# An antibody Fv against an archaeal HPr protein

The target was an archaeal phosphocarrier protein of the HPr family, and the binder was an antibody Fv. All structures and binding effects described here were computed, not measured.

Target sequence: MERTVTIVPEAGLHARPASKFVQTANEYDAEVTIEKIDGDGGPVNAASMLSVTSLNAAHGDEVRLAAEGDDAEAALDALEEILSTPEAGDDGDDGNDGDGE

Starting design: VH: QVQLQQSGPRLVRPSQTLSLTCAISGDSLSSSVLLWSWIRQSPSRGLEWLGRTIAFNPEYNDYAVSVKSRITVNPDTSRNQFTLQLNSVTPEDTALYYCARDIELENSKYGLIIDYWGQGTLVTVSS VL: QSALTQPASVSGSPGQSITISCTGTSSDFGKKYSINWYQQHPDKAPKVLLYEYNKRPSGVSSRFSGSKSGNTASLTISGLQAEDQADYHCSSSRMFRRDVFGGGTKLTVL

The predicted pose of the binder on its target:
């Protein structure tokens, strides 16, 4: 089971968003992988902080999620939601990071 | 070489707060790929994992159900150390307390181990 | 809240092989869990022997081996030596989940 998702959080899949993503992947029994579309290297384990942080996925990148297991659809729904949702402060604040000033 | 050095009181009265500190040398608390735990050991309960932190994201700390209402783990990245606070202690909290480093293993799909332990602090909770 | 189940004690003679069992729930033994074994000598912190039930870190003797069947992991120590006398703990660990330990097994070498 696969999904293609565009990364919405301004920080991309780093630090805090990465931790939330990996924590959520670990809430499910399904084995989930993530890879950058058109990036080098193969899929990495979505349940690993080491692997996800090394992916260097940024805001606006497209990623492919793949899942196997009885709760695979629920896992993909939850992970897609995280990747498609701005972090608190991303969408309502035109601060220095968001508007390029 | 990584070393975890513990400090804190060895005697705490019932209803007080147990506070222990773990100072890290040879490594960085704020590593994004390392996790830091408190574990205790008693003759009646053996080893008990108490809680875990990733220092840059303490809102994602995990705590054992048995202590969740009373425990806080506080990272201090500026001093490269982390603390255990356990509120409202009783004699059942008497144990040997360890801080520890958890690490994911490379080339391992789900390998997660504790590879470094502090020296241990025997805390007695008694009147 | 479920501790893993280990025998309280086992014994063996120098040169023999012994096996220590560790049993948990199907949740404790799920695919995304690392079943680990730790050795603890008196007055020392535990030291990892095996992870993911059968893998040895660098520096651990091949006399220590592991297996799993269903929800039971086994640590086998072959060629028992006096210095193997220690406590042995199994654990089930998962990233961003709660860890659980077994009750521990005291190995006596006679």
């Amino acid at each position: 089971m696969e999904r293609t998702v565009t990364i919405v959080p301004e920080a991309g899949l780093h630090a805090r968003p990465a931790s939330k993503f990996v924590q959520t992947a670990n809430e499910y029994d399904a084995e989930v992988t993530i890879e950058k579309i058109d990036g080098d290297g193969g899929p990495v384990n979505a349940a690993s902080m080491l692997s996800v942080t090394s992916l260097n996925a940024a805001h606006g990148d497209e990623v492919r999620l793949a899942a196997e297991g009885d709760d695979a659809e629920a896992a993909l729904d939850a992970l897609e939601e995280i990747l498609s949702t701005p972090e608190a402060g991303d969408d309502g604040d035109d601060g220095n990071d968001g508007d390029g000033e | 070489q990584v070393q975890l050095q513990q400090s804190g009181p060895r005697l705490v009265r019932p209803s007080q707060t147990l506070s222990l500190t773990c100072a890290i040398s040879g490594d960085s608390l704020s590593s994004s790929v390392l996790l830091w735990s408190w574990i205790r050991q008693s003759p009646s309960r053996g080893l008990e994992w108490l809680g875990r932190t990733i220092a840059f994201n303490p809102e994602y700390n995990d705590y054992a159900v048995s202590v969740k209402s009373r425990i806080t783990v506080n990272p201090d990245t500026s001093r490269n150390q982390f603390t255990l606070q356990l509120n409202s202690v009783t004699p059942e909290d008497t144990a040997l307390y360890y801080c520890a480093r958890d690490i994911e293993l490379e080339n391992s799909k789900y390998g997660l181990i504790i590879d470094y332990w502090g020296q241990g602090t025997l805390v007695t909770v008694s009147s | 809240q479920s501790a893993l189940t280990q025998p309280a004690s086992v014994s063996g003679s120098p040169g023999q092989s012994i096996t220590i069992s560790c049993t948990g729930t199907s949740s404790d033994f799920g695919k995304k869990y690392s079943i680990n074994w730790y050795q603890q000598h008196p007055d020392k912190a535990p030291k990892v022997l095996l992870y993911e039930y059968n893998k040895r870190p660098s520096g651990v003797s091949s006399r220590f081996s592991g297996s799993k069947s269903g929800n039971t992991a086994s640590l086998t120590i072959s060629g028992l030596q006096a210095e193997d006398q220690a406590d042995y703990h199994c654990s089930s660990s998962r990233m961003f989940r709660r860890d659980v330990f077994g009750g521990g097994t005291k190995l006596t070498v006679l």

Numbering is sequential along each chain. Binder residues are marked VH or VL, and unmarked residues belong to the target.

In the starting design, CDR-H2 lay against Ala15 and the target helix carrying Arg16, Ser19 and Gln23. CDR-L3 covered the later turns of that helix and reached Met49, while basic side chains from CDR-L1 and CDR-L3 met the backbone where the helix ended. CDR-H3 contacted Glu31, Asn45 and the stretch from Ser48 to Leu50. This design was the first lead.

## 1. VH Asn57Tyr and VL Phe96Val

VH Asn57 touched Arg16 and hydrogen-bonded to Ser19, while VL Phe96 rested against Val22, Gln23 and Met49. With both replaced, predicted binding was reduced. The tyrosine lacked the hydrogen bond, and the valine met Gln23, Asn26 and Glu27 but missed the hydrophobic Val22 and Met49. Either loss could have mattered.

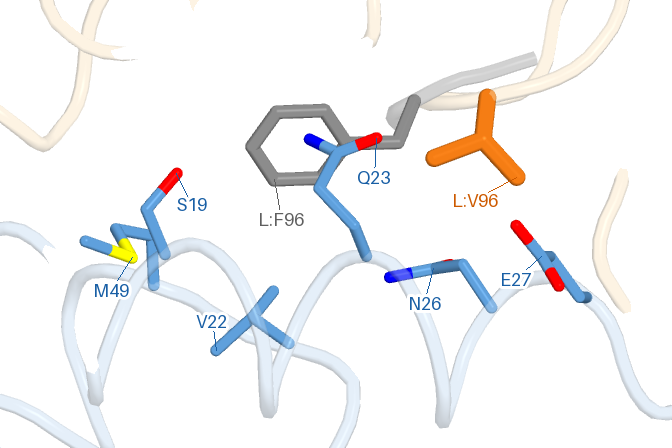
VL Phe96Val is shown near Val22, Gln23 and Met49, with the old side chain gray, the new one orange and target residues blue. Here and below, any dashes link polar atoms that lie close in one sampled model; a bond that most other predictions lack is treated as absent in the text.

## 2. VH Lys109His and VH Tyr110Val

Both original residues engaged Glu31, the lysine by a salt bridge and the tyrosine by a hydrogen bond. The calculation disfavored this candidate. The histidine preserved a backbone hydrogen bond to Asn45, but both links to Glu31 disappeared, probably because the shorter side chains could not reach it.

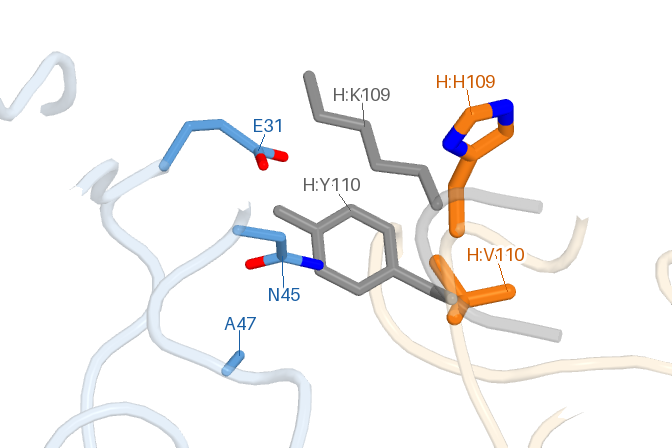
VH Lys109His and VH Tyr110Val are shown with Glu31 and Asn45.

## 3. VH Glu106Val and VL Lys32Leu

VH Glu106 only grazed Leu50, whereas VL Lys32 hydrogen-bonded to the backbone of Ala25, Tyr28 and Ala30. Predicted binding fell sharply. The valine still grazed Leu50, but the leucine lost the backbone bonds. That seems the likelier cause, since lysine's positive charge suits the exposed carbonyls at a helix's end.

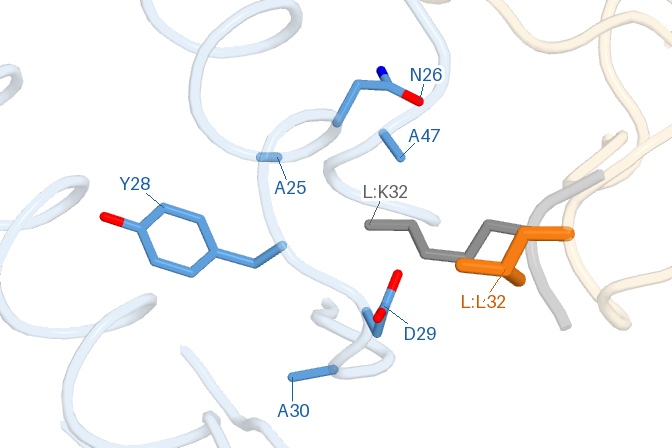
VL Lys32Leu is shown with Ala25, Tyr28 and Ala30.

## 4. VL Lys32Asn and VL Arg94Asn

Like VL Lys32, VL Arg94 gripped the helix end, bonding to the backbone of Asn26 and Tyr28 and forming a salt bridge with Asp29. By the model, this candidate was much less likely to bind. It could not be placed reliably; short, neutral asparagines may have lacked the necessary reach and charge.

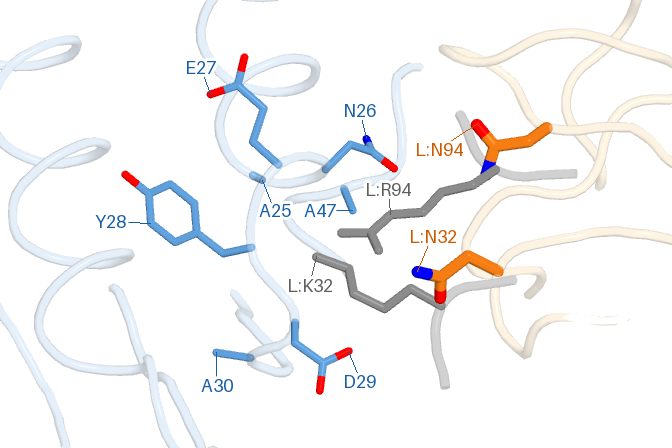
VL Lys32Asn and VL Arg94Asn appear beside Asn26, Tyr28 and Asp29.

## 5. VH Val33Tyr and VL Arg94His

VH Val33 lay against Leu50, and VL Arg94 held Asn26, Tyr28 and Asp29. Predicted binding was essentially unchanged. The tyrosine added contact with Met49, while the histidine retained only Asn26. A gain may have offset a loss, or neither mattered much. The current lead stayed.

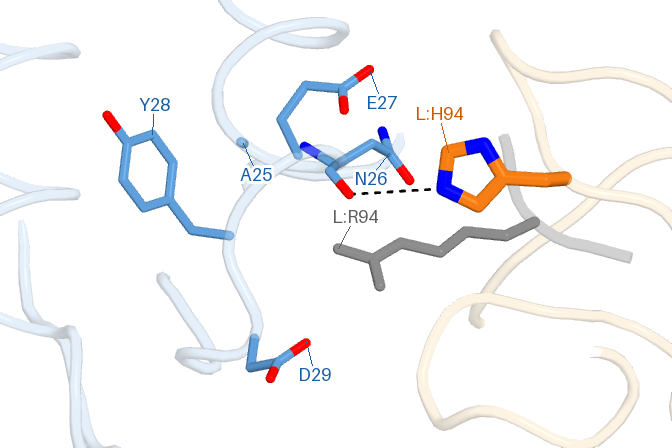
VL Arg94His appears beside Asn26, Tyr28 and Asp29.

## 6. VH Tyr110Ala and VL Phe96Leu

These substitutions removed the tyrosine bonded to Glu31 and the ring covering Val22, Gln23 and Met49. The pair was disfavored by the calculation. The alanine made no lasting contact, VH Lys109 lost its salt bridge to Glu31, and the leucine missed Met49, so either site could have been responsible.

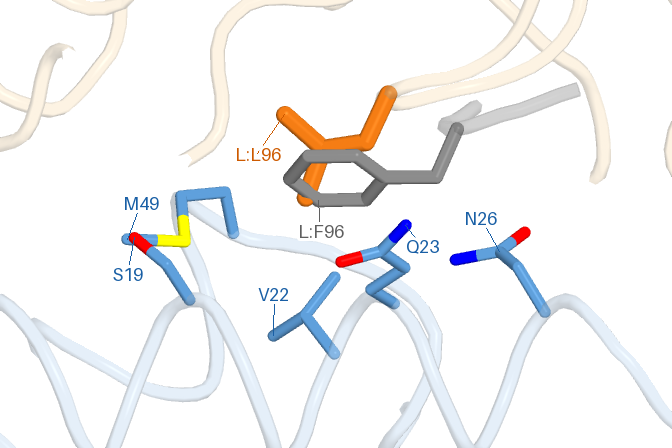
VL Phe96Leu is shown with Val22, Gln23 and Met49.

## 7. VH Glu104Ser

VH Glu104 hydrogen-bonded to Ser48 and the backbone of Met49 and Leu50. This substitution alone greatly reduced predicted binding, and no dependable arrangement of the complex emerged. The carboxylate probably capped the free backbone NH groups at the start of that helix, a role poorly suited to short, uncharged serine.

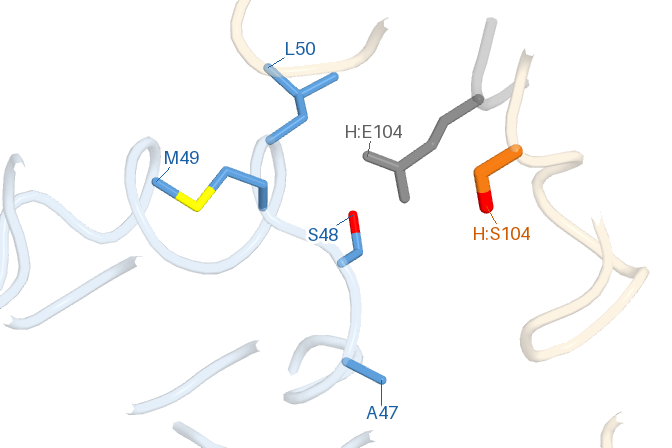
VH Glu104Ser is shown with Ser48, Met49 and Leu50.

## 8. VH Asn57Gln and VL Phe96Trp

Larger relatives replaced the asparagine beside Arg16 and Ser19 and the phenylalanine on Val22, Gln23 and Met49. The model judged binding less likely. Yet the glutamine added bonds to the backbone of Arg16 and Lys20, and the tryptophan extended to Ser19. VL Met95 did lose Met49, but the contacts gave no clear explanation.

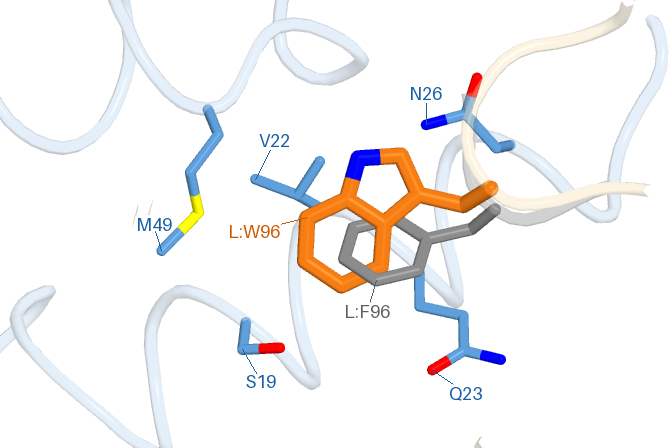
VL Phe96Trp appears with Ser19, Val22, Gln23 and Met49.

## 9. VL Arg94Leu and VL Arg97Trp

Both arginines bonded to the backbone around Asn26, near the acidic Glu27 and Asp29. The calculation strongly disfavored their replacement and left the binding geometry uncertain. Hydrophobic side chains were presumably poor partners for this polar, negative surface.

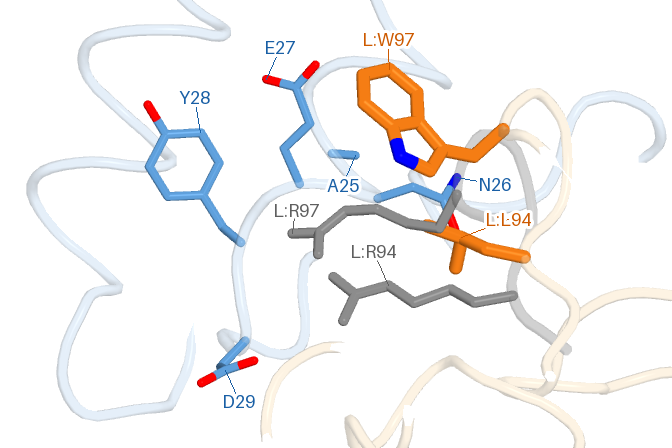
VL Arg94Leu and VL Arg97Trp are shown with Asn26, Glu27 and Asp29.

## 10. VL Arg94Asp and VL Phe96Asn

The arginine paired with Asp29, and the phenylalanine covered Val22, Gln23 and Met49. Predicted binding dropped steeply, with no trustworthy structure to inspect. The aspartate may have repelled Asp29, while the asparagine offered little hydrophobic surface.

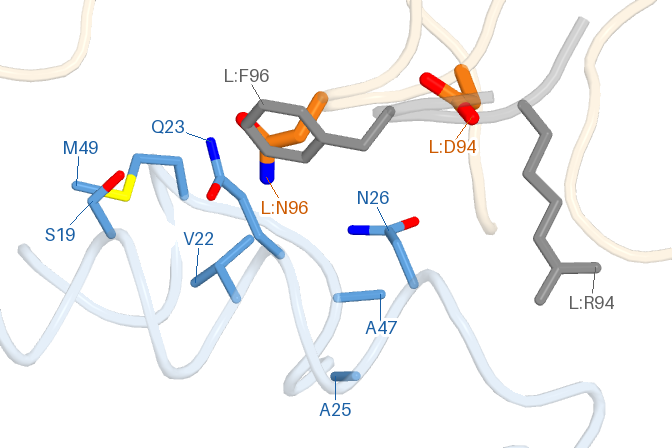
VL Arg94Asp and VL Phe96Asn appear with Val22, Asn26 and Met49.

## 11. VH Asn57Asp and VL Met95Leu

VH Asn57 contacted Arg16 and Ser19, and VL Met95 touched Asn26 and Met49. Predicted binding improved, and this candidate became the current lead. The aspartate hydrogen-bonded to Gln23 as well as Ser19, the leucine kept Met49, and VH Glu104 settled against Leu50. The added bond or leucine's lower flexibility may have helped, but neither substitution was tested alone.

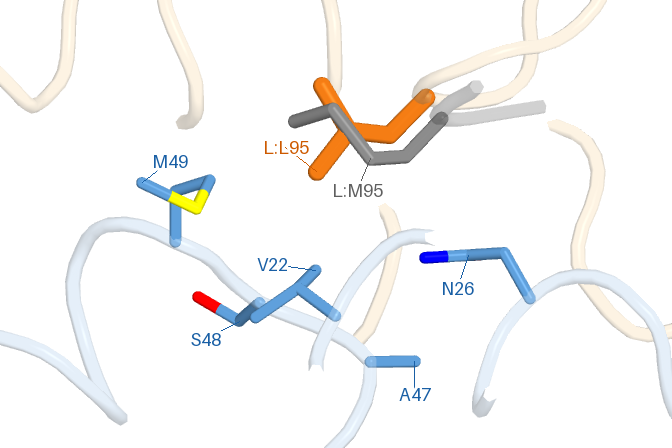
VL Met95Leu is shown with Asn26 and Met49.

## 12. VH Glu106Leu and VL Phe96Ile

In the current lead, VH Glu106 rested on Leu50 and VL Phe96 still spanned Val22, Gln23 and Met49. This candidate was far less likely to bind, by the model. The new leucine only brushed Leu50, and the isoleucine kept just Gln23. VL Leu95 lost Met49 and VL Arg97 lost its backbone bonds, suggesting that the ring had helped seat the loop.

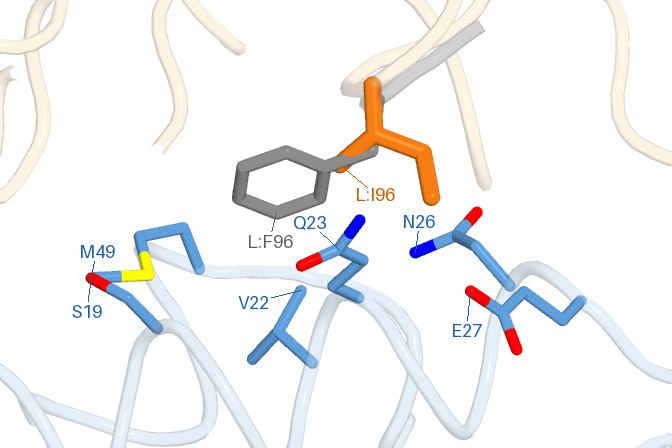
VL Phe96Ile appears with Val22, Gln23 and Met49.

## 13. VH Phe56Trp and VL Phe96Thr

VH Phe56 lay against Ala15, Ser19 and Met49, sharing the last with VL Phe96. The calculation strongly disfavored the pair. The tryptophan preserved its position's contacts, whereas the threonine touched only Gln23, again pointing to the lost VL ring as the likely cause.

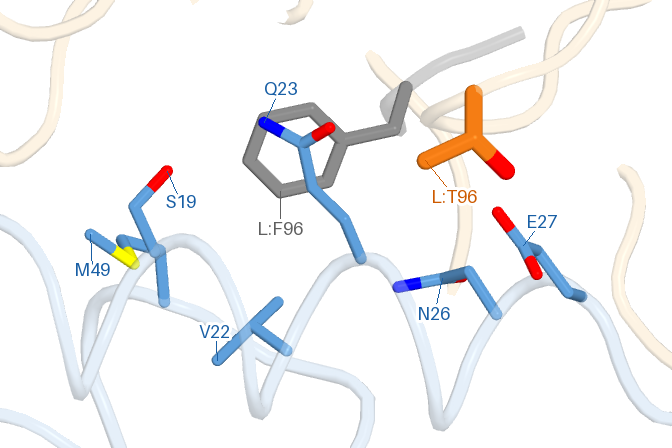
VL Phe96Thr is shown with Val22, Gln23 and Met49.

## 14. VH Phe56His and VH Glu106Pro

The phenylalanine touched Ala15, Ser19 and Met49, and the glutamate touched Leu50. Predicted binding stayed about the same, and the current lead was retained. The histidine kept only Ala15 and the proline scarcely reached Leu50, so the lost packing may have contributed little.

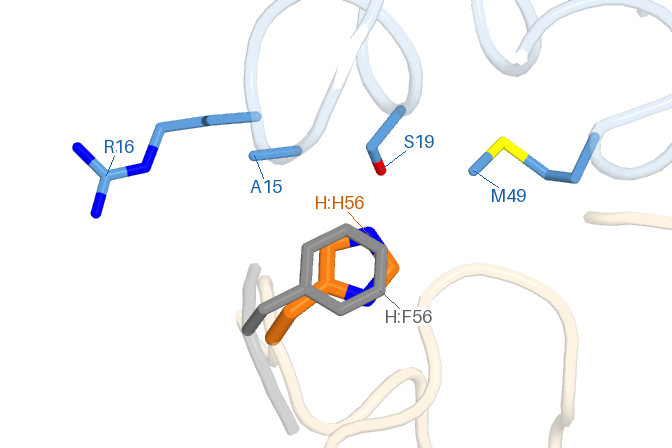
VH Phe56His appears with Ala15, Ser19 and Met49.

## 15. VH Glu104Leu and VL Leu95Gln

VH Glu104 bonded to Ser48, Met49 and Leu50, while VL Leu95 leaned on Met49. Predicted binding was greatly reduced, and the model found no convincing placement. Leucine's side chain cannot accept hydrogen bonds, which fits the proposed capping role, although the glutamine may also have hurt.

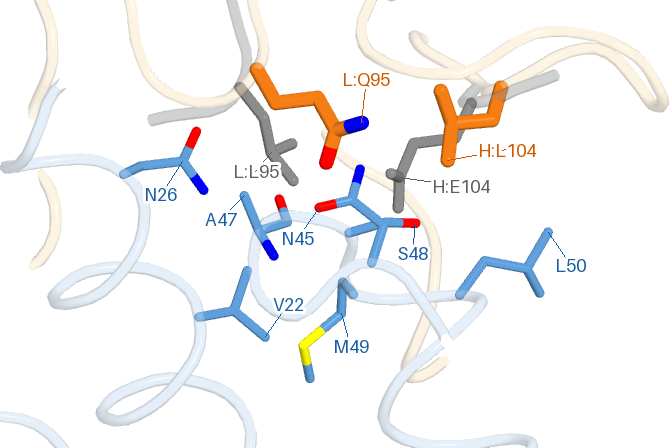
VH Glu104Leu and VL Leu95Gln are shown with Ser48, Met49 and Leu50.

## 16. VH Glu59Arg and VH Glu106Pro

VH Glu59 formed a salt bridge with Arg16, and VH Glu106 contacted Leu50. The calculation favored this candidate, making it the current lead. The new arginine sat near the like-charged Arg16, the proline skimmed Leu50, and VH Tyr60 gained contact with Ser19. These contacts did not explain the improvement. The proline had brought no evident gain in candidate 14, but its partner substitution differed there, so credit remained uncertain.

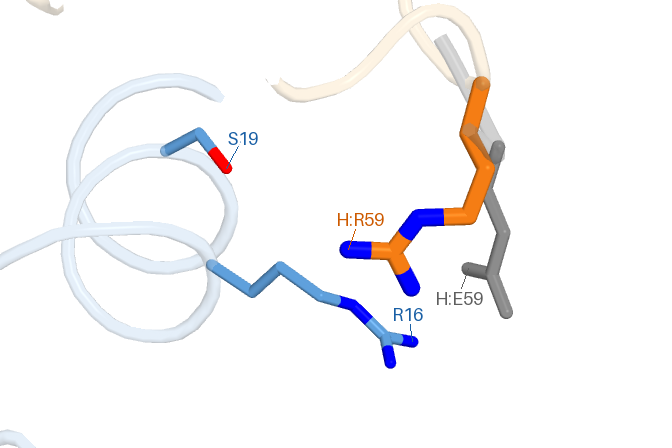
VH Glu59Arg appears with Arg16 and Ser19.

## 17. VH Ser108Gly

VH Ser108 had no persistent contact with the target. Predicted binding improved, and the substitution was kept. The glycine's backbone hydrogen-bonded to Asn45 and VH Tyr110 moved against that residue, while VH Lys109 released both Asn45 and Glu31. Glycine's conformational freedom probably let the loop fit more comfortably.

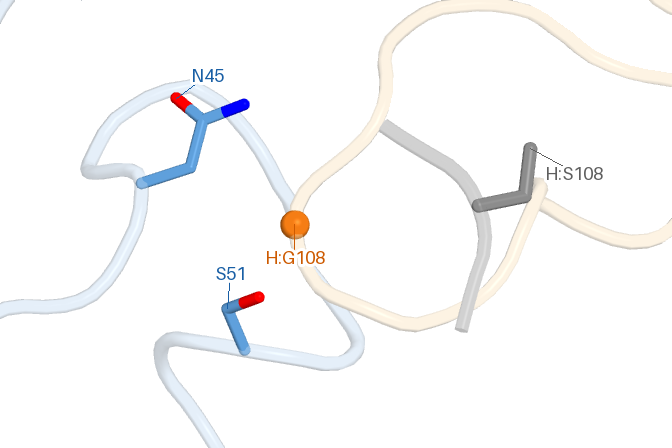
VH Ser108Gly is shown near Asn45 and Ser51, with the old binder overlaid on the new pose.

## The final design and what this target wants

Candidate 17 was the best overall, with predicted binding greatly improved over the start. It carried VH Asn57Asp, VH Glu59Arg, VH Glu106Pro, VH Ser108Gly and VL Met95Leu.

Final design: VH: QVQLQQSGPRLVRPSQTLSLTCAISGDSLSSSVLLWSWIRQSPSRGLEWLGRTIAFDPRYNDYAVSVKSRITVNPDTSRNQFTLQLNSVTPEDTALYYCARDIELPNGKYGLIIDYWGQGTLVTVSS VL: QSALTQPASVSGSPGQSITISCTGTSSDFGKKYSINWYQQHPDKAPKVLLYEYNKRPSGVSSRFSGSKSGNTASLTISGLQAEDQADYHCSSSRLFRRDVFGGGTKLTVL

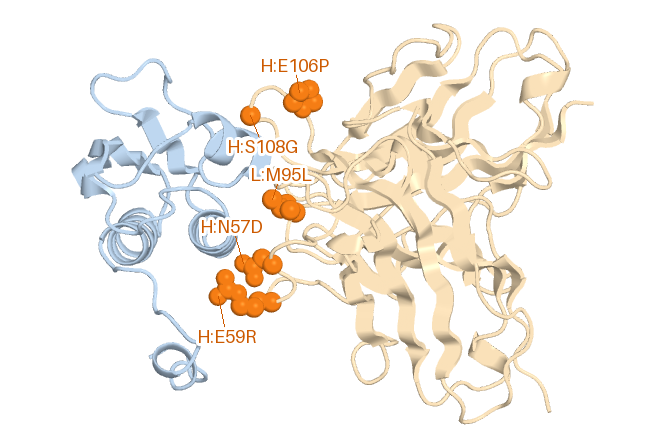
The final complex is shown with the target pale blue, the binder pale orange and side chains that differ from the start as orange spheres.

The predictions favored charges matched to exposed helix ends. VH Glu104 at the backbone of Met49 and Leu50 had the most direct support. Paired substitutions also pointed to long, basic side chains at VL 32, VL 94 and VL 97, facing Asn26 through Ala30, although histidine at VL 94 was tolerated in one pairing. Between these sites, the model preferred phenylalanine at VL 96, against Val22 and Gln23. Every replacement there was disfavored, though each came with another substitution.

Around that core, the calculation favored glycine at VH 108 near Asn45, aspartate at VH 57 together with leucine at VL 95, and arginine at VH 59 together with proline at VH 106. It argued against removing the VH 104 carboxylate, putting hydrophobic or acidic residues in the basic VL cluster, resizing the VL 96 side chain, or shortening VH Tyr110 in the combinations tried.